# Fitting a Minibinder to a Major Tropism Determinant Domain

How does a helical protein grip a site made mostly of loops, where small alanines and prolines lie among aromatic rings and polar groups? It must cover nonpolar surface without stranding polar atoms away from water. Our target is a Major tropism determinant N-terminal domain-containing protein from Rikenellaceae.

Target sequence: MKGRIQHPMYTAAALAAANPVLFAGEIVYESDTSRHKIGDGVKAWNALPYAGGGILRAISPPNE

Starting 84-residue minibinder: SSVKDAIIEAIEVLEKNLDKLDKEKEKNFKELLKEIKEALDKGDDHYRTQIRLIISIFEYLIKNAKGVDKDKIKAIIDKLKSYL

Folding the sequences together gives this model.
């Protein structure tokens, strides 16, 4: 695939420790869990929910 | 690039000061800085995310560490913010 886009990826422990506030719409993945969060420009990382639905809810499948 | 050089310089300052934190924070911040350096080596240009991560570590350091040069750190933070 030409022009591959790779989201920022860091370990869950490192992200939790830094606990950054991400820009609204910014996506960061956890390299060891493959989960991600979407920044809202306000909440720090630890206060954000994981995106893409939880274990019991798969209601927003990835777009192509 | 000037933003990449600023990030690398900031990481070097952090690496010299992380031992002033408790062992768990030192470990996790060292890992994060290693991951940022690896991303820069691959040519990942997520500079805004990298800068915000670095700023978060610096703010933690100012709040929790003894014997850090707070004026120098604030100047580094301001320089990094200029790229946002």
């Amino acid at each position: 695939m030409k022009g591959r886009i790779q989201h920022p990826m860091y370990t869950a422990a490192a992200l939790a420790a830094a606990n950054p506030v991400l820009f609204a719409g910014e996506i960061v993945y956890e390299s060891d869990t493959s989960r991600h969060k979407i920044g809202d420009g306000v909440k720090a990382w630890n206060a954000l929910p994981y995106a893409g639905g939880g274990i019991l809810r798969a209601i927003s499948p990835p777009n192509e | 690039s000037s933003v990449k050089d600023a990030i690398i310089e900031a990481i070097e300052v952090l690496e010299k000061n992380l031992d002033k934190l408790d062992k768990e924070k030192e470990k996790n911040f060292k890992e994060l800085l290693k991951e940022i350096k690896e991303a820069l080596d691959k040519g990942d240009d997520h500079y805004r995310t990298q800068i915000r991560l670095i700023i978060s570590i610096f703010e933690y350091l100012i709040k929790n560490a003894k014997g850090v040069d707070k004026d120098k750190i604030k100047a580094i933070i301001d320089k990094l913010k200029s790229y946002l």

Every structure here is predicted, and every binding outcome is inferred from those structures, never measured. Each round swaps binder residues in the working design, the best so far.

## Round 1

Q: How would you summarise the effect of Glu35 to Pro with Gln50 to Lys?

A: Predicted binding is essentially unaltered, so the working design stays. In helix 2, proline keeps glutamate's packing against target Tyr10 but cannot hydrogen-bond to target Thr11, a loss that seems tolerable here. Position 50, in helix 3, only grazes that tyrosine either way.

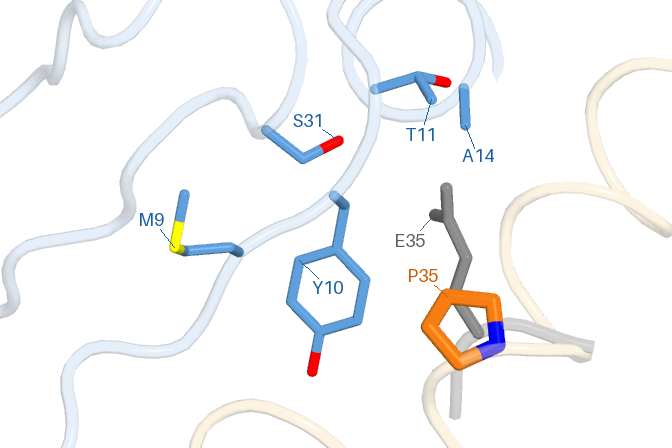
Glu35 to Pro near target Tyr10 and Thr11, with the old side chain gray, the new one orange and target residues blue. Each close-up shows one of several predicted models, with close polar atoms joined by dashes; the description keeps to bonds found in a majority of the models.

## Round 2

Q: Would Thr49 to Ser with Leu53 to Asn outcompete the working design?

A: No, it is predicted to lose, and no reliable pose emerges. In helix 3, Thr49 touches target Pro8 and hydrogen-bonds to target Glu26, while Leu53 rests on target Tyr10 and Pro20. Both swaps remove nonpolar surface, a plausible reason to leave them behind.

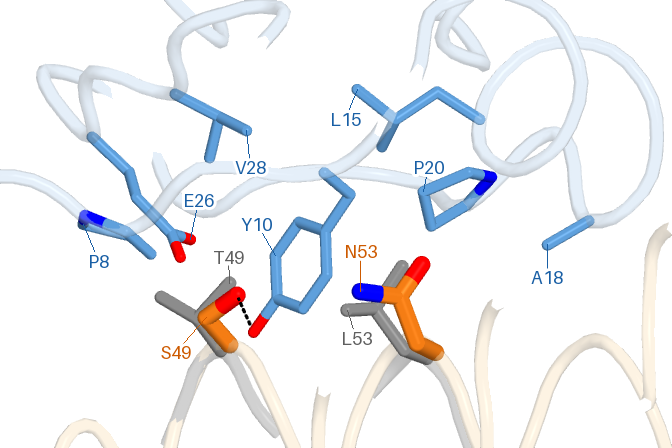
Thr49 to Ser and Leu53 to Asn near target Pro8, Tyr10, Pro20 and Glu26.

## Round 3

Q: Frankly, is Asn28 to Ile with Gln50 to Arg bad news?

A: Yes, predicted binding suffers, and we drop the pair. Asn28, in helix 2, lies against target Ala13 and Ala17, while Gln50 is peripheral. The variant cannot be placed confidently, so the cause is unclear.

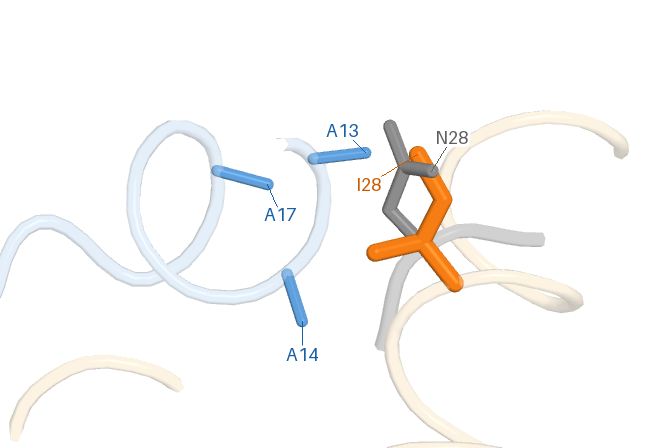
Asn28 to Ile near target Ala13, Ala14 and Ala17.

## Round 4

Q: How would you categorise Arg52 to Gln with Leu84 to Phe?

A: Affinity-enhancing, by prediction, and both enter the working design. In helix 3, glutamine gives up arginine's hydrogen bond to the target's Val21 backbone, keeps touching its Phe23, packs against its Leu22 and hydrogen-bonds to its Glu26. At the binder's C-terminus, Phe84 replaces leucine against target Phe23, perhaps benefiting from aromatic contact. Either swap could account for the gain.

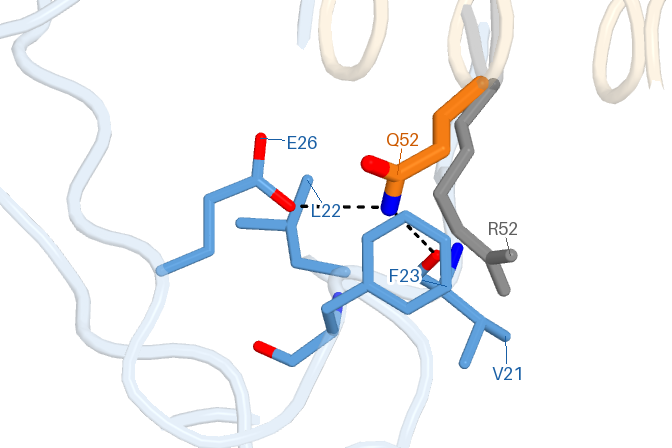
Arg52 to Gln near target Val21, Leu22, Phe23 and Glu26.

## Round 5

Q: How does Leu32 to Asn with Arg48 to Gln alter the interaction?

A: It is predicted to be greatly diminished, with no trustworthy pose, so neither stays. Leu32, in helix 2, covers target Tyr10 and Ala14, while Arg48, in helix 3, leans on target Phe23. Shorter, neutral amides probably cover these surfaces poorly.

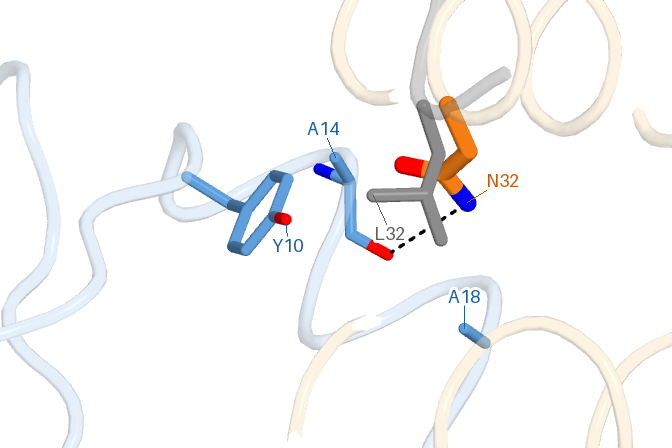
Leu32 to Asn near target Tyr10, Ala14 and Ala18.

## Round 6

Q: What is the binding consequence of Lys25 to Val with Glu35 to Asp?

A: Reduced binding is predicted, and the working design stands. In helix 2, valine cannot make lysine's hydrogen bond to the target's Ala17 backbone and loses steady contact. The shorter Asp35 still touches target Tyr10 but lets go of target Thr11. Either loss may matter.

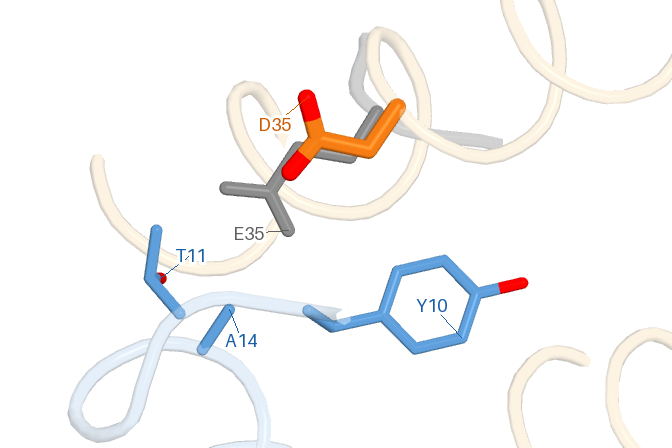
Glu35 to Asp near target Tyr10, Thr11 and Ala14.

## Round 7

Q: Would Glu31 to Val outcompete the working design?

A: Yes, it is predicted to, and Val31 is carried forward. In helix 2, glutamate only brushes target Thr11, and valine brushes target Ala14 as well. A nonpolar group may suit this rim better than a charge, though such faint contacts explain little.

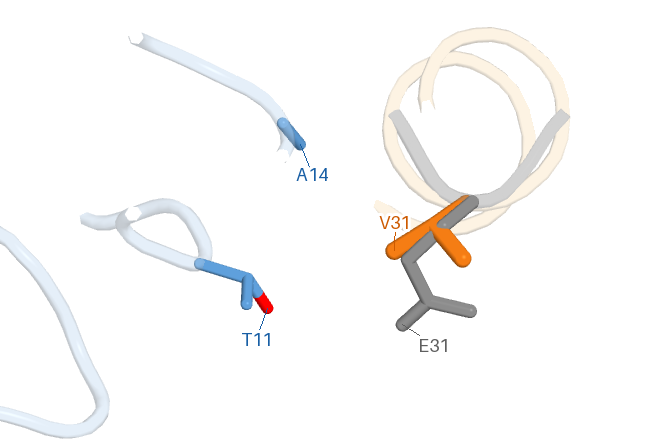
Glu31 to Val near target Thr11 and Ala14.

## Round 8

Q: Is Leu32 to Val with Thr49 to Val bad news?

A: No, good news: predicted binding rises, and we keep both. Val32 leaves target Tyr10, holds target Ala14 and reaches target Ala18. Val49 replaces a hydroxyl with a methyl, trading hydrogen bonds to target Glu26 for packing on target Val28 while retaining target Pro8. Binder Arg48 now forms a salt bridge with that glutamate, possibly compensating, though binder Lys25 and Asn28 lose their grip on the target's helix.

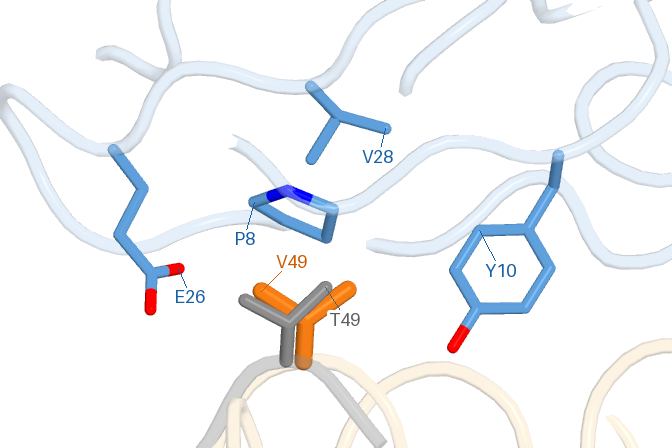
Thr49 to Val near target Pro8, Glu26 and Val28.

## Round 9

Q: In which category do His46 to Tyr and Gln52 to Arg belong together?

A: Strongly affinity-reducing, in the prediction, so neither is kept. In the loop before helix 3, tyrosine preserves histidine's contacts with target Gln6, His7 and Pro8. Arg52 returns to the target's Val21 backbone, abandoning target Leu22 and Glu26, and binder Arg48 loses its salt bridge. Leaving the glutamate unpartnered may be costly, but tyrosine is not cleared.

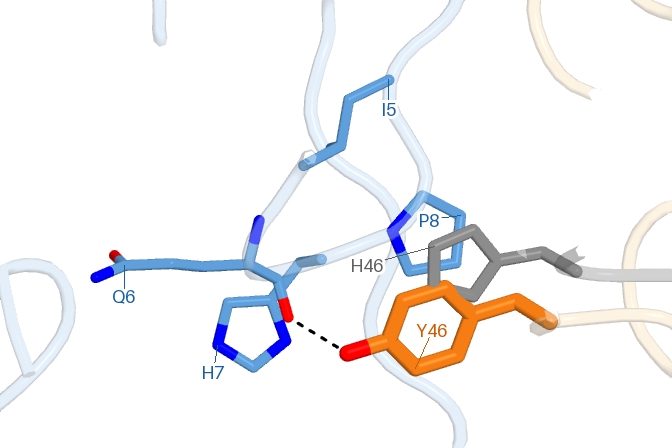
His46 to Tyr near target Gln6, His7 and Pro8.

## Round 10

Q: What does Glu35 to Lys with Ser56 to Ala do to the interaction?

A: It is predicted to be sharply diminished, and we discard both. Lys35 reverses the charge and loses target Thr11. In helix 3, Ala56 packs against target Pro20, which serine only skims. Binder Val32 also slips off target Ala18, so no single change takes the blame.

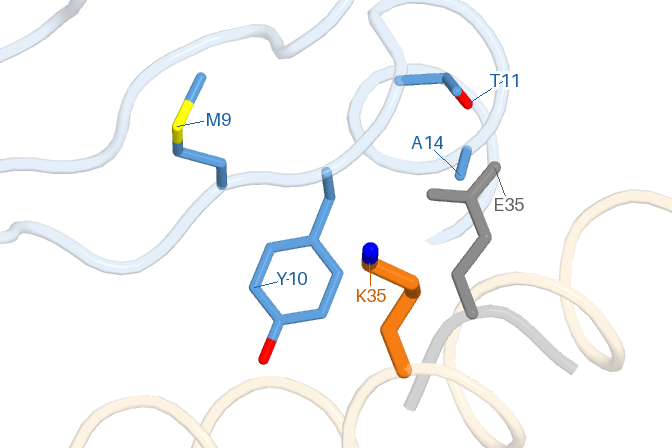
Glu35 to Lys near target Tyr10 and Thr11.

## Round 11

Q: How would you sum up Ala39 to Gln with Leu53 to Met?

A: Predicted binding is reduced, so the working design holds. Gln39, in helix 2, presses on target Tyr10, which alanine scarcely reaches. Flexible Met53 adds target Leu15 and Ala18 to leucine's contacts. Binder Asp44 and Gln50 gain hydrogen bonds to the tyrosine, but binder Glu35 stops packing on it. Extra contacts need not mean a better fit.

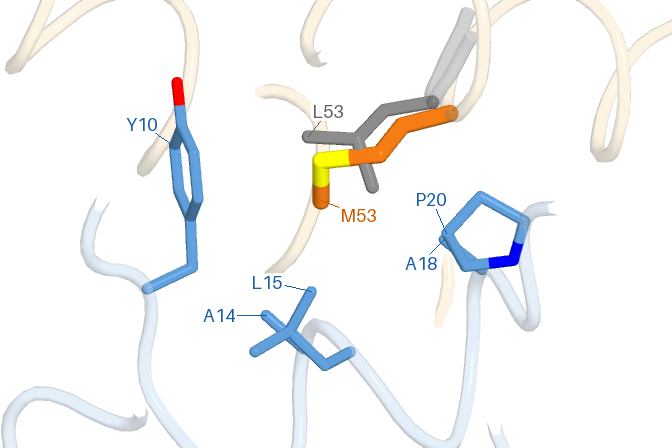
Leu53 to Met near target Tyr10, Leu15, Ala18 and Pro20.

## Round 12

Q: Would Val32 to Leu, Glu35 to Leu and Arg48 to Lys together beat the working design?

A: No, they are expected to lose, and none stays. Leu32 trades target Ala18 for target Tyr10. Leu35 cannot hydrogen-bond to target Thr11, and Lys48, though still positive and touching target Phe23, misses the salt bridge to target Glu26. These polar losses are plausible causes.

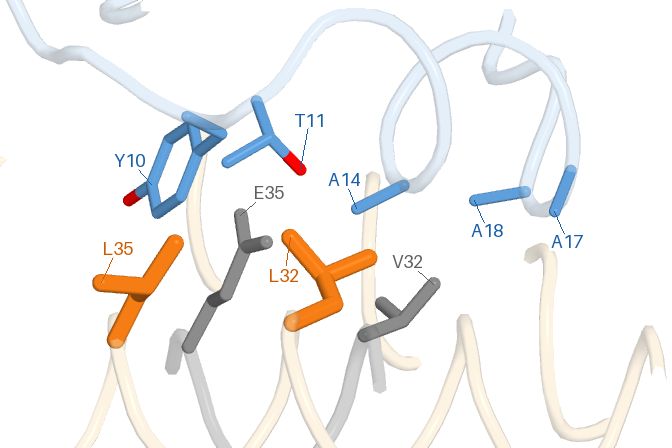
Val32 to Leu and Glu35 to Leu near target Tyr10, Thr11, Ala14 and Ala18.

## Round 13

Q: Should we take Val32 to Ala with Leu53 to Ile as bad news?

A: Yes, modelled binding suffers, and we set them aside. Ala32 keeps target Ala14 but loses target Ala18, which binder Phe29 picks up. Ile53 retains target Tyr10 and Pro20. Alanine may be too small, or isoleucine's branching may fit less well.

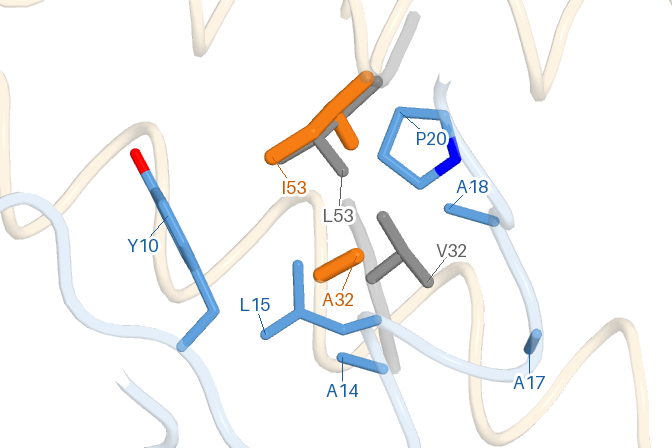
Val32 to Ala and Leu53 to Ile near target Tyr10, Ala14, Ala18 and Pro20.

## Round 14

Q: How would you classify Glu35 to Ile with His46 to Asp?

A: Strongly affinity-reducing, as modelled, so both go. Ile35 touches target Tyr10 but loses target Thr11. Asp46 has no lasting contact, whereas histidine hydrogen-bonds to the target's Gln6 backbone and lies against its His7 and Pro8. A small carboxylate probably substitutes poorly for that ring.

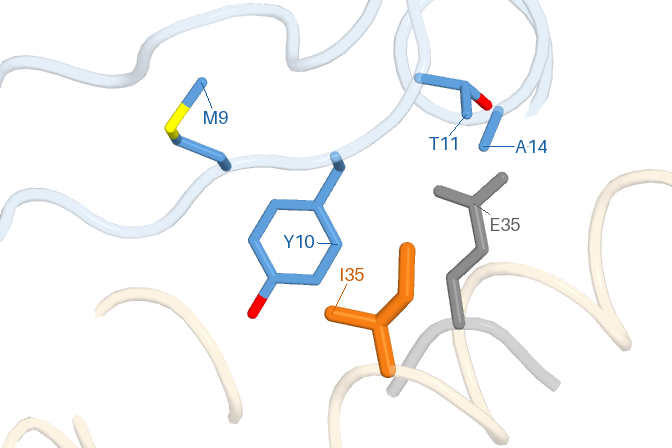
Glu35 to Ile near target Tyr10, Thr11 and Ala14.

## Round 15

Q: How does Val32 to Phe with Leu53 to Met change the interaction?

A: It is predicted to be about the same, so the working design remains. Phe32 covers target Ala14 and Ala18, as valine does, and Met53 adds that Ala18 to leucine's contacts. Both positions seem to accept larger nonpolar side chains, without a net gain.

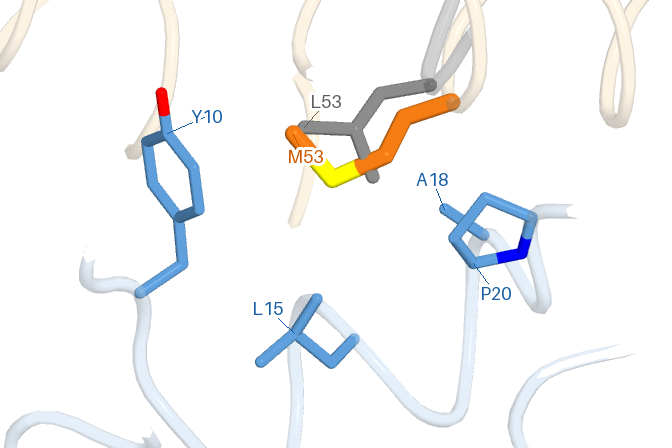
Leu53 to Met near target Tyr10, Ala18 and Pro20.

## Round 16

Q: What follows for binding from Glu35 to Asp with Ile36 to Val?

A: Greatly reduced binding is predicted, and neither is adopted. This time Asp35 keeps the hydrogen bonds to target Thr11 and adds packing on target Ala14. Its helix 2 neighbour, position 36, only grazes target Tyr10 before and after. The contacts do not explain this drop.

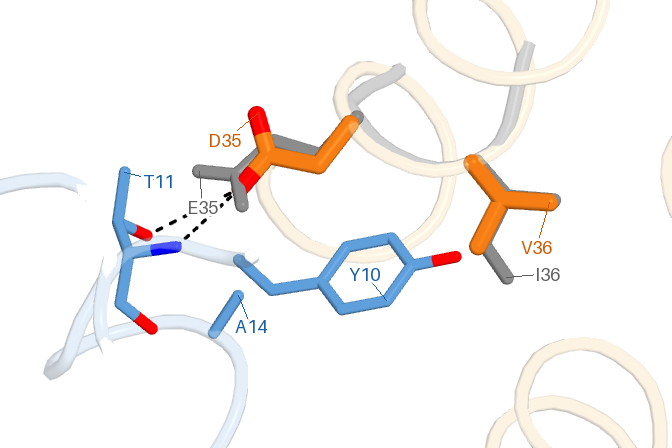
Glu35 to Asp and Ile36 to Val near target Tyr10, Thr11 and Ala14.

## Round 17

Q: Would Phe29 to Leu, Val32 to Leu and Gln50 to Met together outcompete the working design?

A: Yes, they are predicted to, and all are adopted. In helix 2, Leu29 keeps phenylalanine's contact with target Ala17 and adds target Ala18, just as Leu32 leaves that alanine for target Tyr10. Met50 stays peripheral. Binder Lys25 regains its hydrogen bond to the target's Ala17 backbone, and binder Ile36 packs on the tyrosine. The leucines may complement each other, though no swap is isolated.

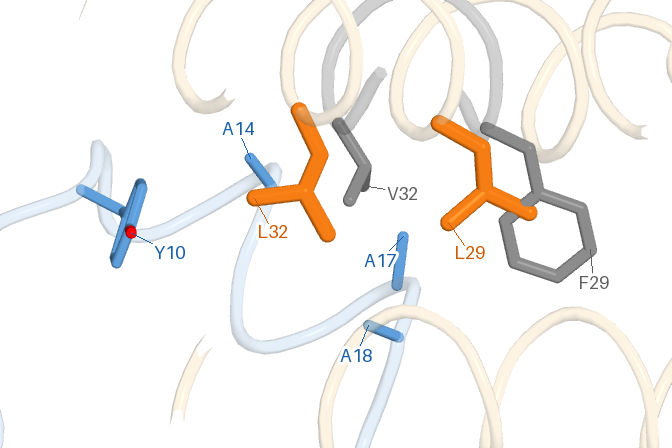
Phe29 to Leu and Val32 to Leu near target Tyr10, Ala14, Ala17 and Ala18.

## What the target wants

Round 17 gives the best design, with a confidently modelled interface and far better predicted binding than the start.

Final sequence: SSVKDAIIEAIEVLEKNLDKLDKEKEKNLKVLLKEIKEALDKGDDHYRVMIQLIISIFEYLIKNAKGVDKDKIKAIIDKLKSYF

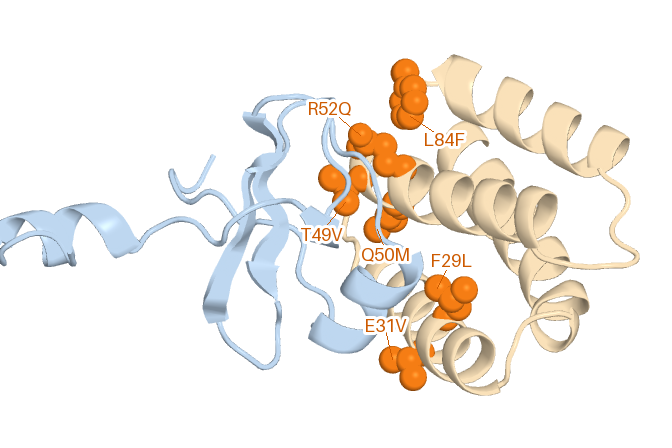
The final complex, with the target pale blue, the binder pale orange and side chains that differ from the start as orange spheres.

The predictions favor nonpolar side chains at binder positions 29, 32, 36 and 53, covering target Tyr10, Pro20 and the helical alanines. They also favor Val31 at the rim, Val49 against target Pro8 and Val28, and Phe84 against target Phe23.

Polar partners surround this core. Binder Arg48 and Gln52 engage target Glu26, while binder His46, Lys25 and Ser56 hydrogen-bond to the target's backbone. Binder Glu35 pairs with target Thr11, and no variant replacing it improves the prediction.

The predictions argue against asparagine at binder position 32 or 53, alanine at 32, replacing His46 or Arg48, and leaving target Glu26 unpartnered. Since these changes all come in combination, each warning is an inference.